A minibinder against a Bradyrhizobium beta helix

A tryptophan on a loop is the landmark of this site on the target, a right-handed beta helix region from Bradyrhizobium. The site also includes tyrosines, several aspartates, a loop phenylalanine and a strand available for backbone pairing.

Target sequence: MLLLSRRAFLIVLAAIDAPQMSRADPIDKLSPDASHGGSSERAAAAAAARTADVKYPDETSTGFSENTNLIPSGPVTTSSDGQLIRGLDISGAVQINHGAVTLENCRITAAASSVVNVAENLSVPPIIQDCEIDGLGLDGAEGSNGINGYGTVRRCNIHRVENGINVIAPLLFEDNYVHDLAAPGAPHYDGVQIDGGHDISIRHNTIINHHAQTSAVMIDNAFNAVSSIVVANNRLIGGGYTVYSDGRQGNGPISSVSFTHNRMGRGRWGYSAFSKNKPVWRGNVDDITGHPI

Starting binder sequence: MKPMSEMTNWEALEAMRGMTPEEAEEYAEEYLGSPAITDIDLDEISFHGPPEDETEEEREERRERLREHEAGRFRRLMRRFLAQ

The two are predicted to dock like this:
Amino acid sequence: MLLLSRRAFLIVLAAIDAPQMSRADPIDKLSPDASHGGSSERAAAAAAARTADVKYPDETSTGFSENTNLIPSGPVTTSSDGQLIRGLDISGAVQINHGAVTLENCRITAAASSVVNVAENLSVPPIIQDCEIDGLGLDGAEGSNGINGYGTVRRCNIHRVENGINVIAPLLFEDNYVHDLAAPGAPHYDGVQIDGGHDISIRHNTIINHHAQTSAVMIDNAFNAVSSIVVANNRLIGGGYTVYSDGRQGNGPISSVSFTHNRMGRGRWGYSAFSKNKPVWRGNVDDITGHPI
Amino acid sequence: MKPMSEMTNWEALEAMRGMTPEEAEEYAEEYLGSPAITDIDLDEISFHGPPEDETEEEREERRERLREHEAGRFRRLMRRFLAQ
Repeated sequence: MLLLSRRAFLIVLAAIDAPQMSRADPIDKLSPDASHGGSSERAAAAAAARTADVKYPDETSTGFSENTNLIPSGPVTTSSDGQLIRGLDISGAVQINHGAVTLENCRITAAASSVVNVAENLSVPPIIQDCEIDGLGLDGAEGSNGINGYGTVRRCNIHRVENGINVIAPLLFEDNYVHDLAAPGAPHYDGVQIDGGHDISIRHNTIINHHAQTSAVMIDNAFNAVSSIVVANNRLIGGGYTVYSDGRQGNGPISSVSFTHNRMGRGRWGYSAFSKNKPVWRGNVDDITGHPI
Repeated sequence: MKPMSEMTNWEALEAMRGMTPEEAEEYAEEYLGSPAITDIDLDEISFHGPPEDETEEEREERRERLREHEAGRFRRLMRRFLAQ
């Protein structure tokens, strides 16, 4: 059943990090004596380290910790508020039905319509972090979502699904890696899918849709009005248009959408398709050339 | 009663409420062939990235691909809407 009438809960993460940091490492950035080999090599190493700190999520910075032996588990359905689900190798879907749940450092593999599903209207939204979420690609479900949910999602590795995340309430989505989208049937891939809602922040993710259809980020007003959407400092690749903000669906207005400081790999037809709204567009560049778009 | 050519996707979805799956599919095919979907005005859509030297043939191909895209999106939304 599609849950079109639910009210989104306000997401509590008030502090939004700055765009991807170019923070210097703790080593002194300048070497006034470049003629010393050891000093020059250390300065070059420090500069390389600083350059490496300016990067987007990948398989090395997302998913469960390689240092842990995950405990095998079947499907998980939460049983109480405040539950901590940690360190499991889950064969089957996860259902979050309680407030203040933390799902972290898990591998989740399922042929399910939602590999992780979050119930509507939880009093305290979940935190989902440091998980690998695998929908099994062509062996998975048609229309699959890595996550159907809201709250806070960070440092997750989401792959082999039709859609990375379907957003159903206010969300902070940061530092995630969405890639290798795949599903059976006639899929219409979206990295992030927003068909209505508000207070959604998509920051410092890598979202790759290597197909020439649909999007890295889809915003439309099919099921509700849209407001207060921030898409900032992401690496967004592929699709038909790489990003959409499409007000033609008609179920309320789209307002206060912004795309700022993203690196974008051009989709088949271009970087963006905006209809019946005018998102803020500032500081976006081509992913390969770095040129303004 | 609003003619199909003037409907938004939401209005078309609402018109399908209560239809059998076969009836909804027939309605969807008619809607997707209507001017509401097929009459795409590229000048009303804000784009970043089409080539500056796009030919009229390339523009029409882009318009055709947008029609296909819109049809796919509508059918995805329809599936979710009617699963109630």

In the starting design, the binder's short strand, residues 46 to 48, pairs with the target's Y271 to F274. Its third helix runs from the target's W269 past the aspartates to F223, and the start of its first helix meets the target loop at Q249. The binder has 84 residues, so any higher number belongs to the target. All structures and outcomes here are computed predictions, not assay measurements.

1. The first round combines G to I at position 49 with F to V at position 81, and predicted affinity falls. Originally the backbone of G49, just past the binder's strand, hydrogen bonds to R266, while F81 on the third helix rests on F223. The variant cannot be placed reliably on the target, so its contacts offer no explanation. Both mutations are dropped.

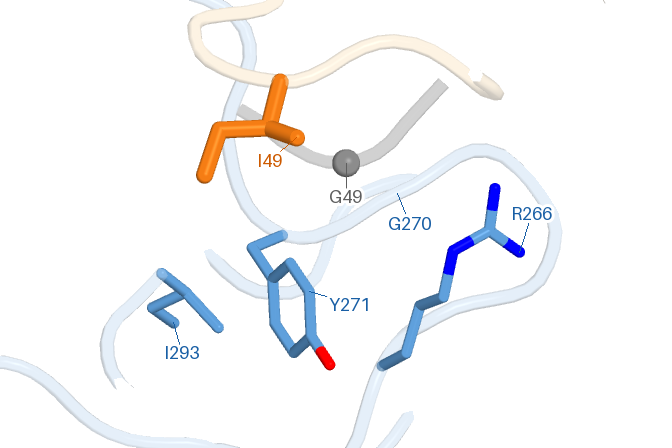
G to I at position 49, overlaid on the earlier pose, with the old residue gray, the new one orange and target residues R266, G270, Y271 and I293 blue. In every panel, a dashed line is a polar contact in that particular model; the text follows the consensus of the predictions, so the two can differ.

2. F to Y at position 81, made alone, is favored by the calculation. The phenylalanine lay against F223, whereas the tyrosine holds no consistent contact, so the position's own contacts do not explain the gain. Elsewhere on the helix, E70 gains a hydrogen bond to Q249 and R73 a salt bridge to D190, while H69 leaves T214. Y81 is carried forward.

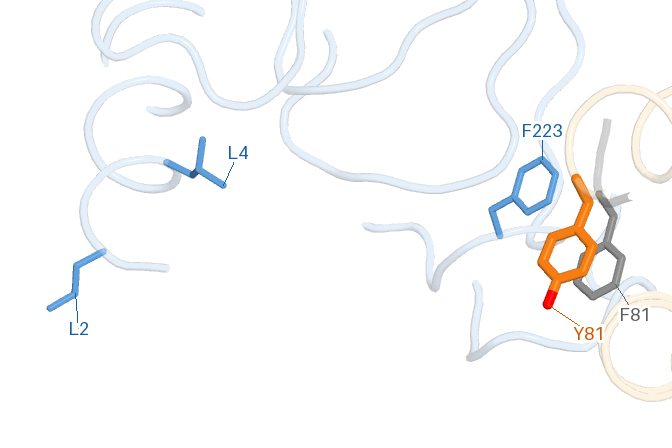
F to Y at position 81, with target residues L2, L4 and F223.

3. With I to T at position 45 and R to E at position 73, computed binding goes up. In the loop before the strand, threonine trades packing on A273 for hydrogen bonds to R248 and S275, and neighboring E44 engages K276. On the third helix, E73 hydrogen bonds to H188 and stays against M218, but it loses arginine's salt bridges to D190, D195 and D220 and brings negative charge to that acidic patch. The loop's gains may outweigh a cost there, though the mutations are not separated. Both are kept.

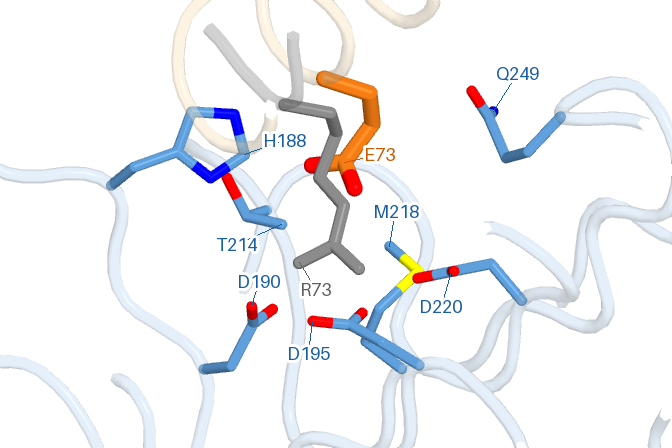
R to E at position 73, with target residues including H188, D190, D195, M218 and D220.

4. E to A at position 44, F to V at position 47 and G to I at position 72 together have a negative predicted effect. Alanine loses the salt bridge and backbone hydrogen bond to K276. V47 still meets Y241 and A273 from the strand, though with a smaller side chain, and I72 lies against H188, where glycine made a backbone hydrogen bond. Any of these could contribute, and none is kept.

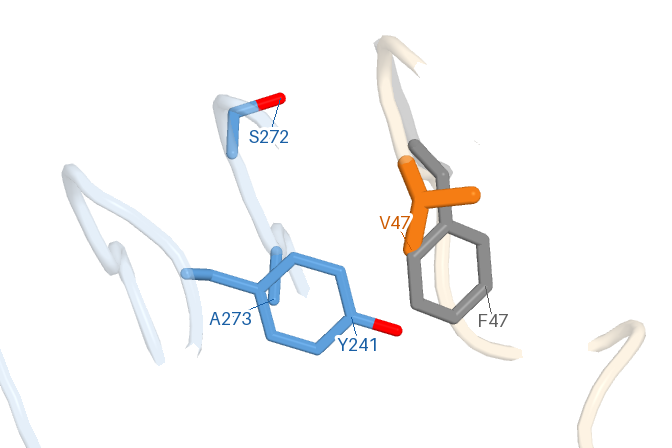
F to V at position 47, with target residues Y241, S272 and A273.

5. S to N at position 46 with G to D at position 49 leaves predicted affinity about the same. Residue 46 pairs with F274 through its backbone, which either side chain allows. D49 adds a salt bridge to R266 and contact with Y271, with no net benefit for the pair. The best design so far remains that of round 3.

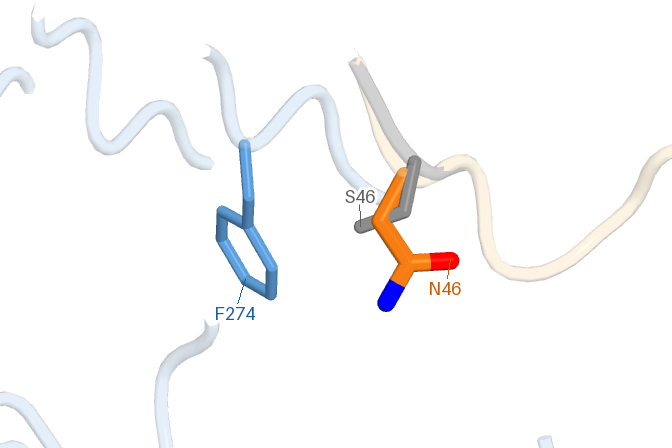
S to N at position 46, beside target residue F274.

6. The pairing of H to I at position 48 and R to Y at position 65 is predicted to boost binding. Isoleucine, whose branched side chain suits a strand, gives up histidine's side-chain bond to S272 but pairs with the backbones of Y271 and S272 and sits against Y271 and W281. On the third helix, R65 touched only W269. Tyrosine keeps that contact, reaches Q213, G240 and Y241, and hydrogen bonds to Y244 and the T214 backbone. This aromatic, partly polar pocket looks well matched to tyrosine, but the credit belongs to the pair, and both stay.

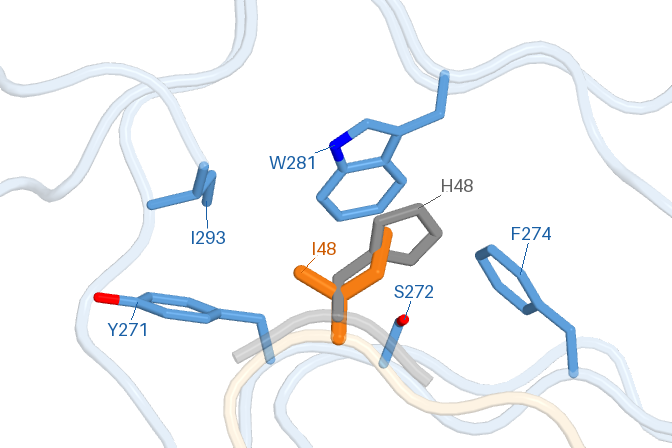
H to I at position 48, with target residues including Y271, S272, F274 and W281.

7. Predicted affinity rises with E to Q at position 73. The glutamate sat close to D190, D195 and D220. Glutamine has nearly the same shape without the charge and lies against H188 and M218, so relief of repulsion is the likely reason. The binder's R79 also gains a salt bridge to E162. This becomes the best design so far.

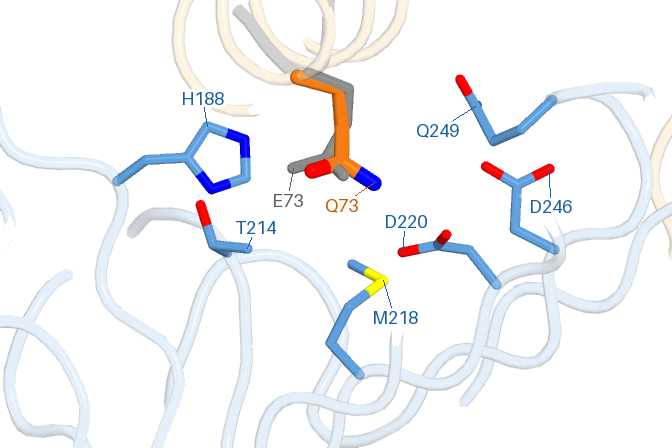
E to Q at position 73, with target residues including H188, M218 and D220.

8. E to Y at position 70 makes little difference to computed binding. On the third helix, glutamate has a mixed setting, bridging to R248 and hydrogen bonding to Q249 but lying near the like charge of D246. Tyrosine instead leans on R248 and hydrogen bonds to S275, apparently an even trade. E70 stays.

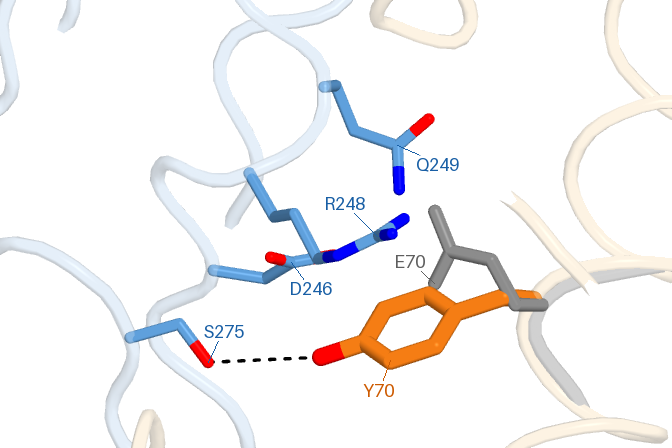
E to Y at position 70, with target residues D246, R248, Q249 and S275.

9. This round brings L to I at position 13, R to V at position 76 and Y to P at position 81, and predicted affinity falls sharply. In the best design so far, the binder's L13 grazes F223, Y81 now rests on it, and R76 forms salt bridges to D195 and D220. No reliable binding mode emerges for the variant. Valine cannot replace those salt bridges and proline may disturb the helix, but the blame cannot be apportioned. All are discarded.

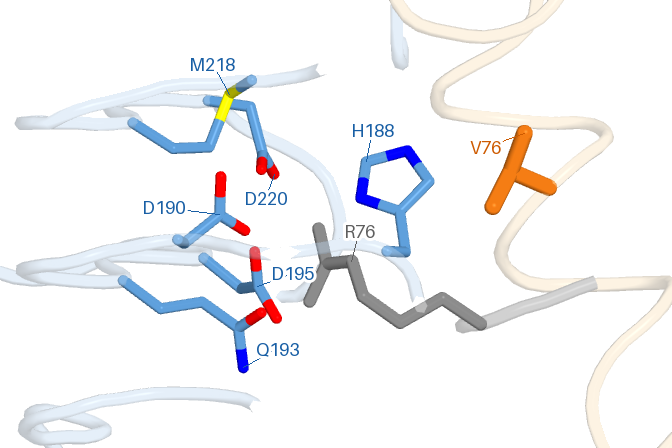
R to V at position 76, overlaid on the earlier pose, with target residues including H188, Q193, D195 and D220.

10. The combination of S to E at position 46, E to R at position 61 and Y to F at position 65 is disfavored by the calculation. E46 keeps the backbone pairing with F274, while R61 only brushes W269, which glutamate lay against. F65 fills the same pocket as tyrosine but cannot hydrogen bond to T214 or Y244. The missing hydroxyl is a plausible cause, though it is not tested alone. The round 7 design stands.

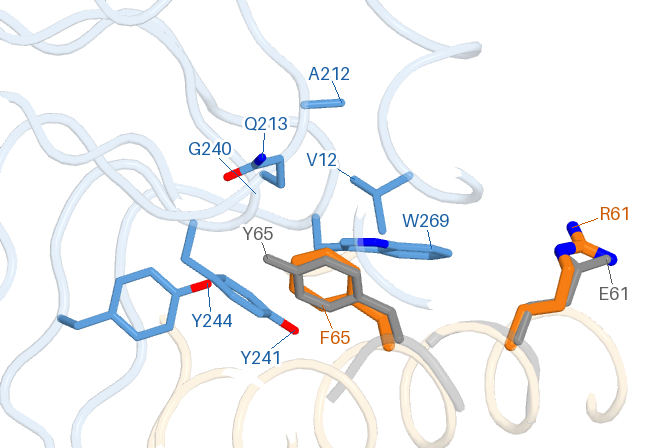
Y to F at position 65 and E to R at position 61, with target residues including Q213, Y241, Y244 and W269.

11. For T to H at position 8 with W to L at position 10, the predicted effect is neutral. Just before the first helix, histidine swaps threonine's hydrogen bond to the Q249 backbone for one to N251. Leucine loses tryptophan's contact with F223 and N251, but touches G250 and preserves the backbone bond to Q249. Neither is adopted.

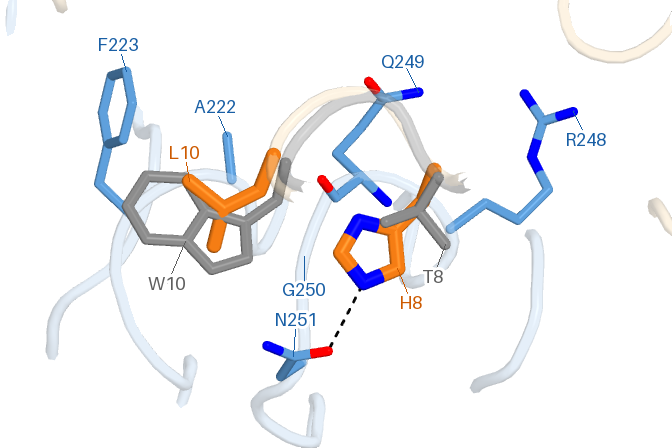
W to L at position 10 and T to H at position 8, with the old binder overlaid on the new pose, near target residues including F223, Q249, G250 and N251.

12. R to A at position 76 is predicted to diminish binding. From the third helix, arginine lies along H188 and Q193, hydrogen bonds to Q193 and pairs its charge with D195 and D220. Alanine makes no lasting contact, and the binder's Q73 and R79 lose contacts too. As a lone mutation, this is good evidence that a long, positive side chain suits the acidic patch from here. R76 is retained.

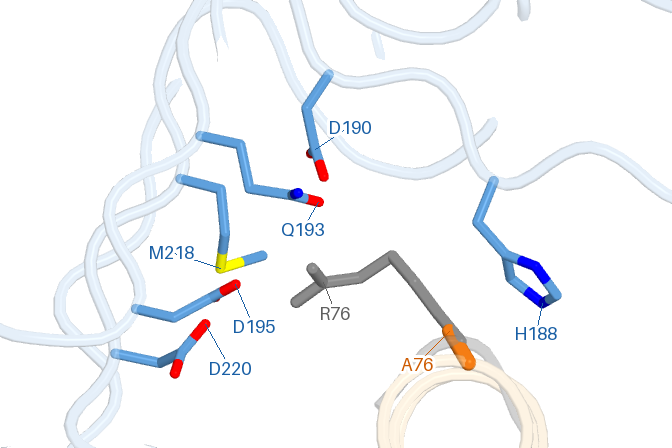
R to A at position 76, with target residues including H188, Q193, D195 and D220.

13. T to I at position 45, L to Y at position 66 and Y to F at position 81 have a positive predicted effect. Positions 45 and 81 return to their starting residues: I45 touches A273 without threonine's hydrogen bonds, and F81 stays on F223. Where L66 only skimmed R248, tyrosine settles against Y241 and Y244. The binder's P51 also reaches W269, and E61 bridges to R268. Added aromatic packing may drive the gain, although it is not isolated. All three are carried forward.

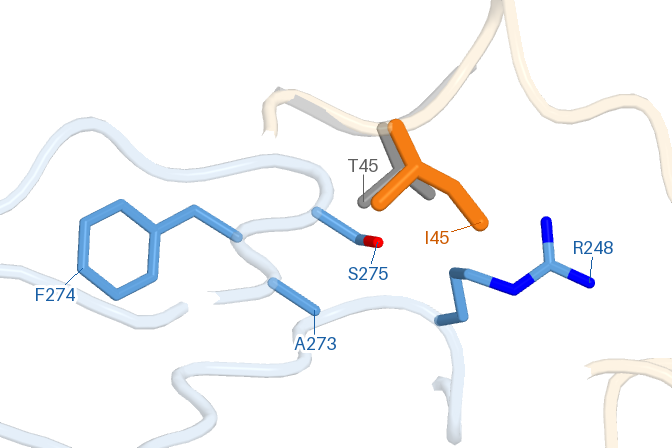
T to I at position 45, with target residues R248, A273, F274 and S275.

14. After G to K at position 72 and Q to F at position 73, computed binding holds level. Glycine scarcely met H188, whereas lysine reaches A186, Q213 and the P187 backbone. Phenylalanine replaces glutamine's current hydrogen bonds to H188 and D220 with packing on those residues, M218 and Q249. The added surface may only offset the lost polar bonds, and neither mutation is kept.

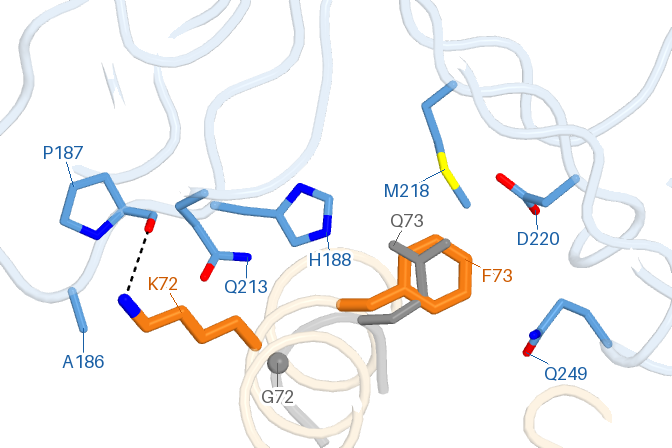
Q to F at position 73 and G to K at position 72, with target residues including P187, H188, M218 and D220.

15. E to F at position 70 leaves predicted affinity essentially unchanged. The ring rests on R248, removing both the like charge near D246 and the hydrogen bond to Q249, while the binder's Y66 slips off Y241 and Y244. As in round 8, an aromatic residue offers no net advantage, and E70 remains.

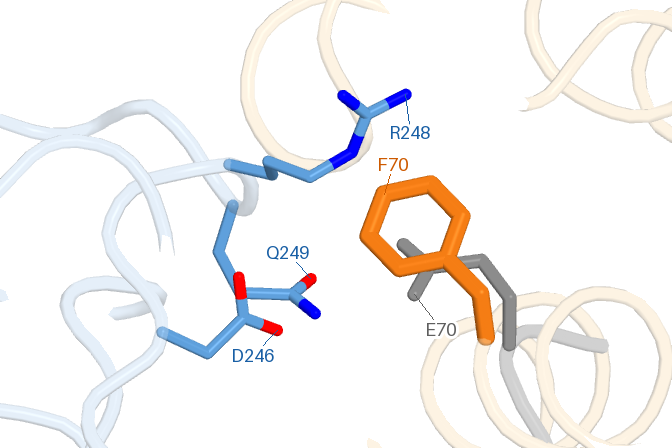
E to F at position 70, with target residues D246, R248 and Q249.

16. W to N at position 10 is neither favored nor disfavored by the calculation. Asparagine gives up F223 but keeps G250, N251 and the backbone bond to Q249, and adds a hydrogen bond to the A222 backbone. With round 11, this suggests that the main chain matters more here than the large ring. W10 stays.

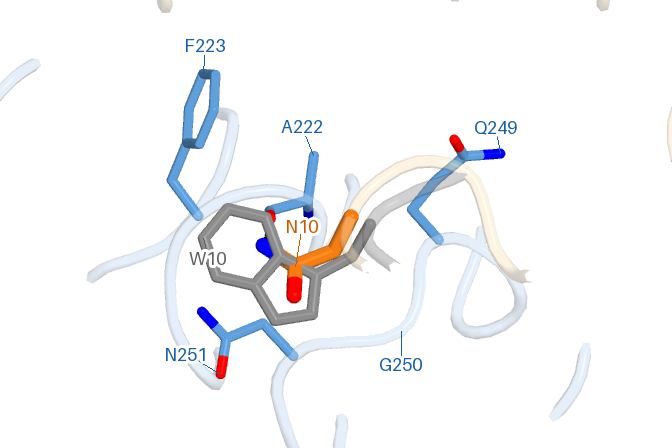
W to N at position 10, with target residues A222, F223, Q249, G250 and N251.

The best design overall is that of round 13, with a confidently modelled interface and predicted binding far better than the start's. Its net mutations are H to I at position 48, R to Y at position 65, L to Y at position 66 and R to Q at position 73.

Final binder sequence: MKPMSEMTNWEALEAMRGMTPEEAEEYAEEYLGSPAITDIDLDEISFIGPPEDETEEEREERREYYREHEAGQFRRLMRRFLAQ

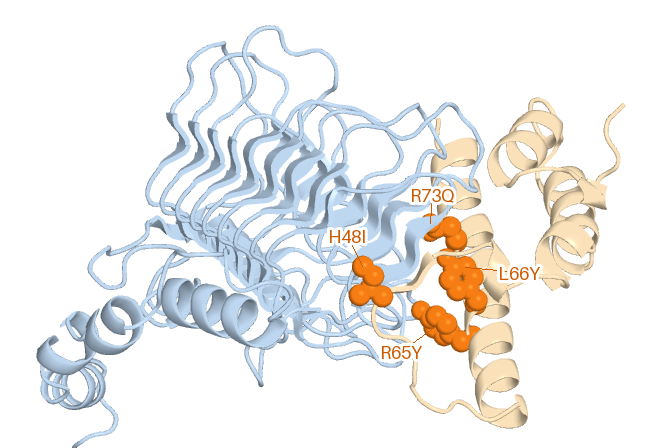
The whole final complex, with the target pale blue, the binder pale orange and side chains that differ from the start as orange spheres.

The predictions favor a binder that pairs a short strand with the target's Y271 to F274, carrying hydrophobic side chains such as F47 and I48, and lays a helix across the neighboring face. On that helix they favor tyrosines at 65 and 66 against the aromatic patch of Y241, Y244 and W269, probably with the hydroxyl of Y65 contributing. At the acidic patch they favor arginine at 76 and a neutral residue over glutamate at 73. Beside F223, the favored designs have L77 and an aromatic ring at 81.

Binder positions 10 and 70 tolerate quite different side chains. The clearest things to avoid are truncating R76 and putting negative charge at 73. Valine at 47, isoleucine at 49, phenylalanine at 65 and valine or proline at 81 also merit caution, though each is disfavored only in combination with other mutations.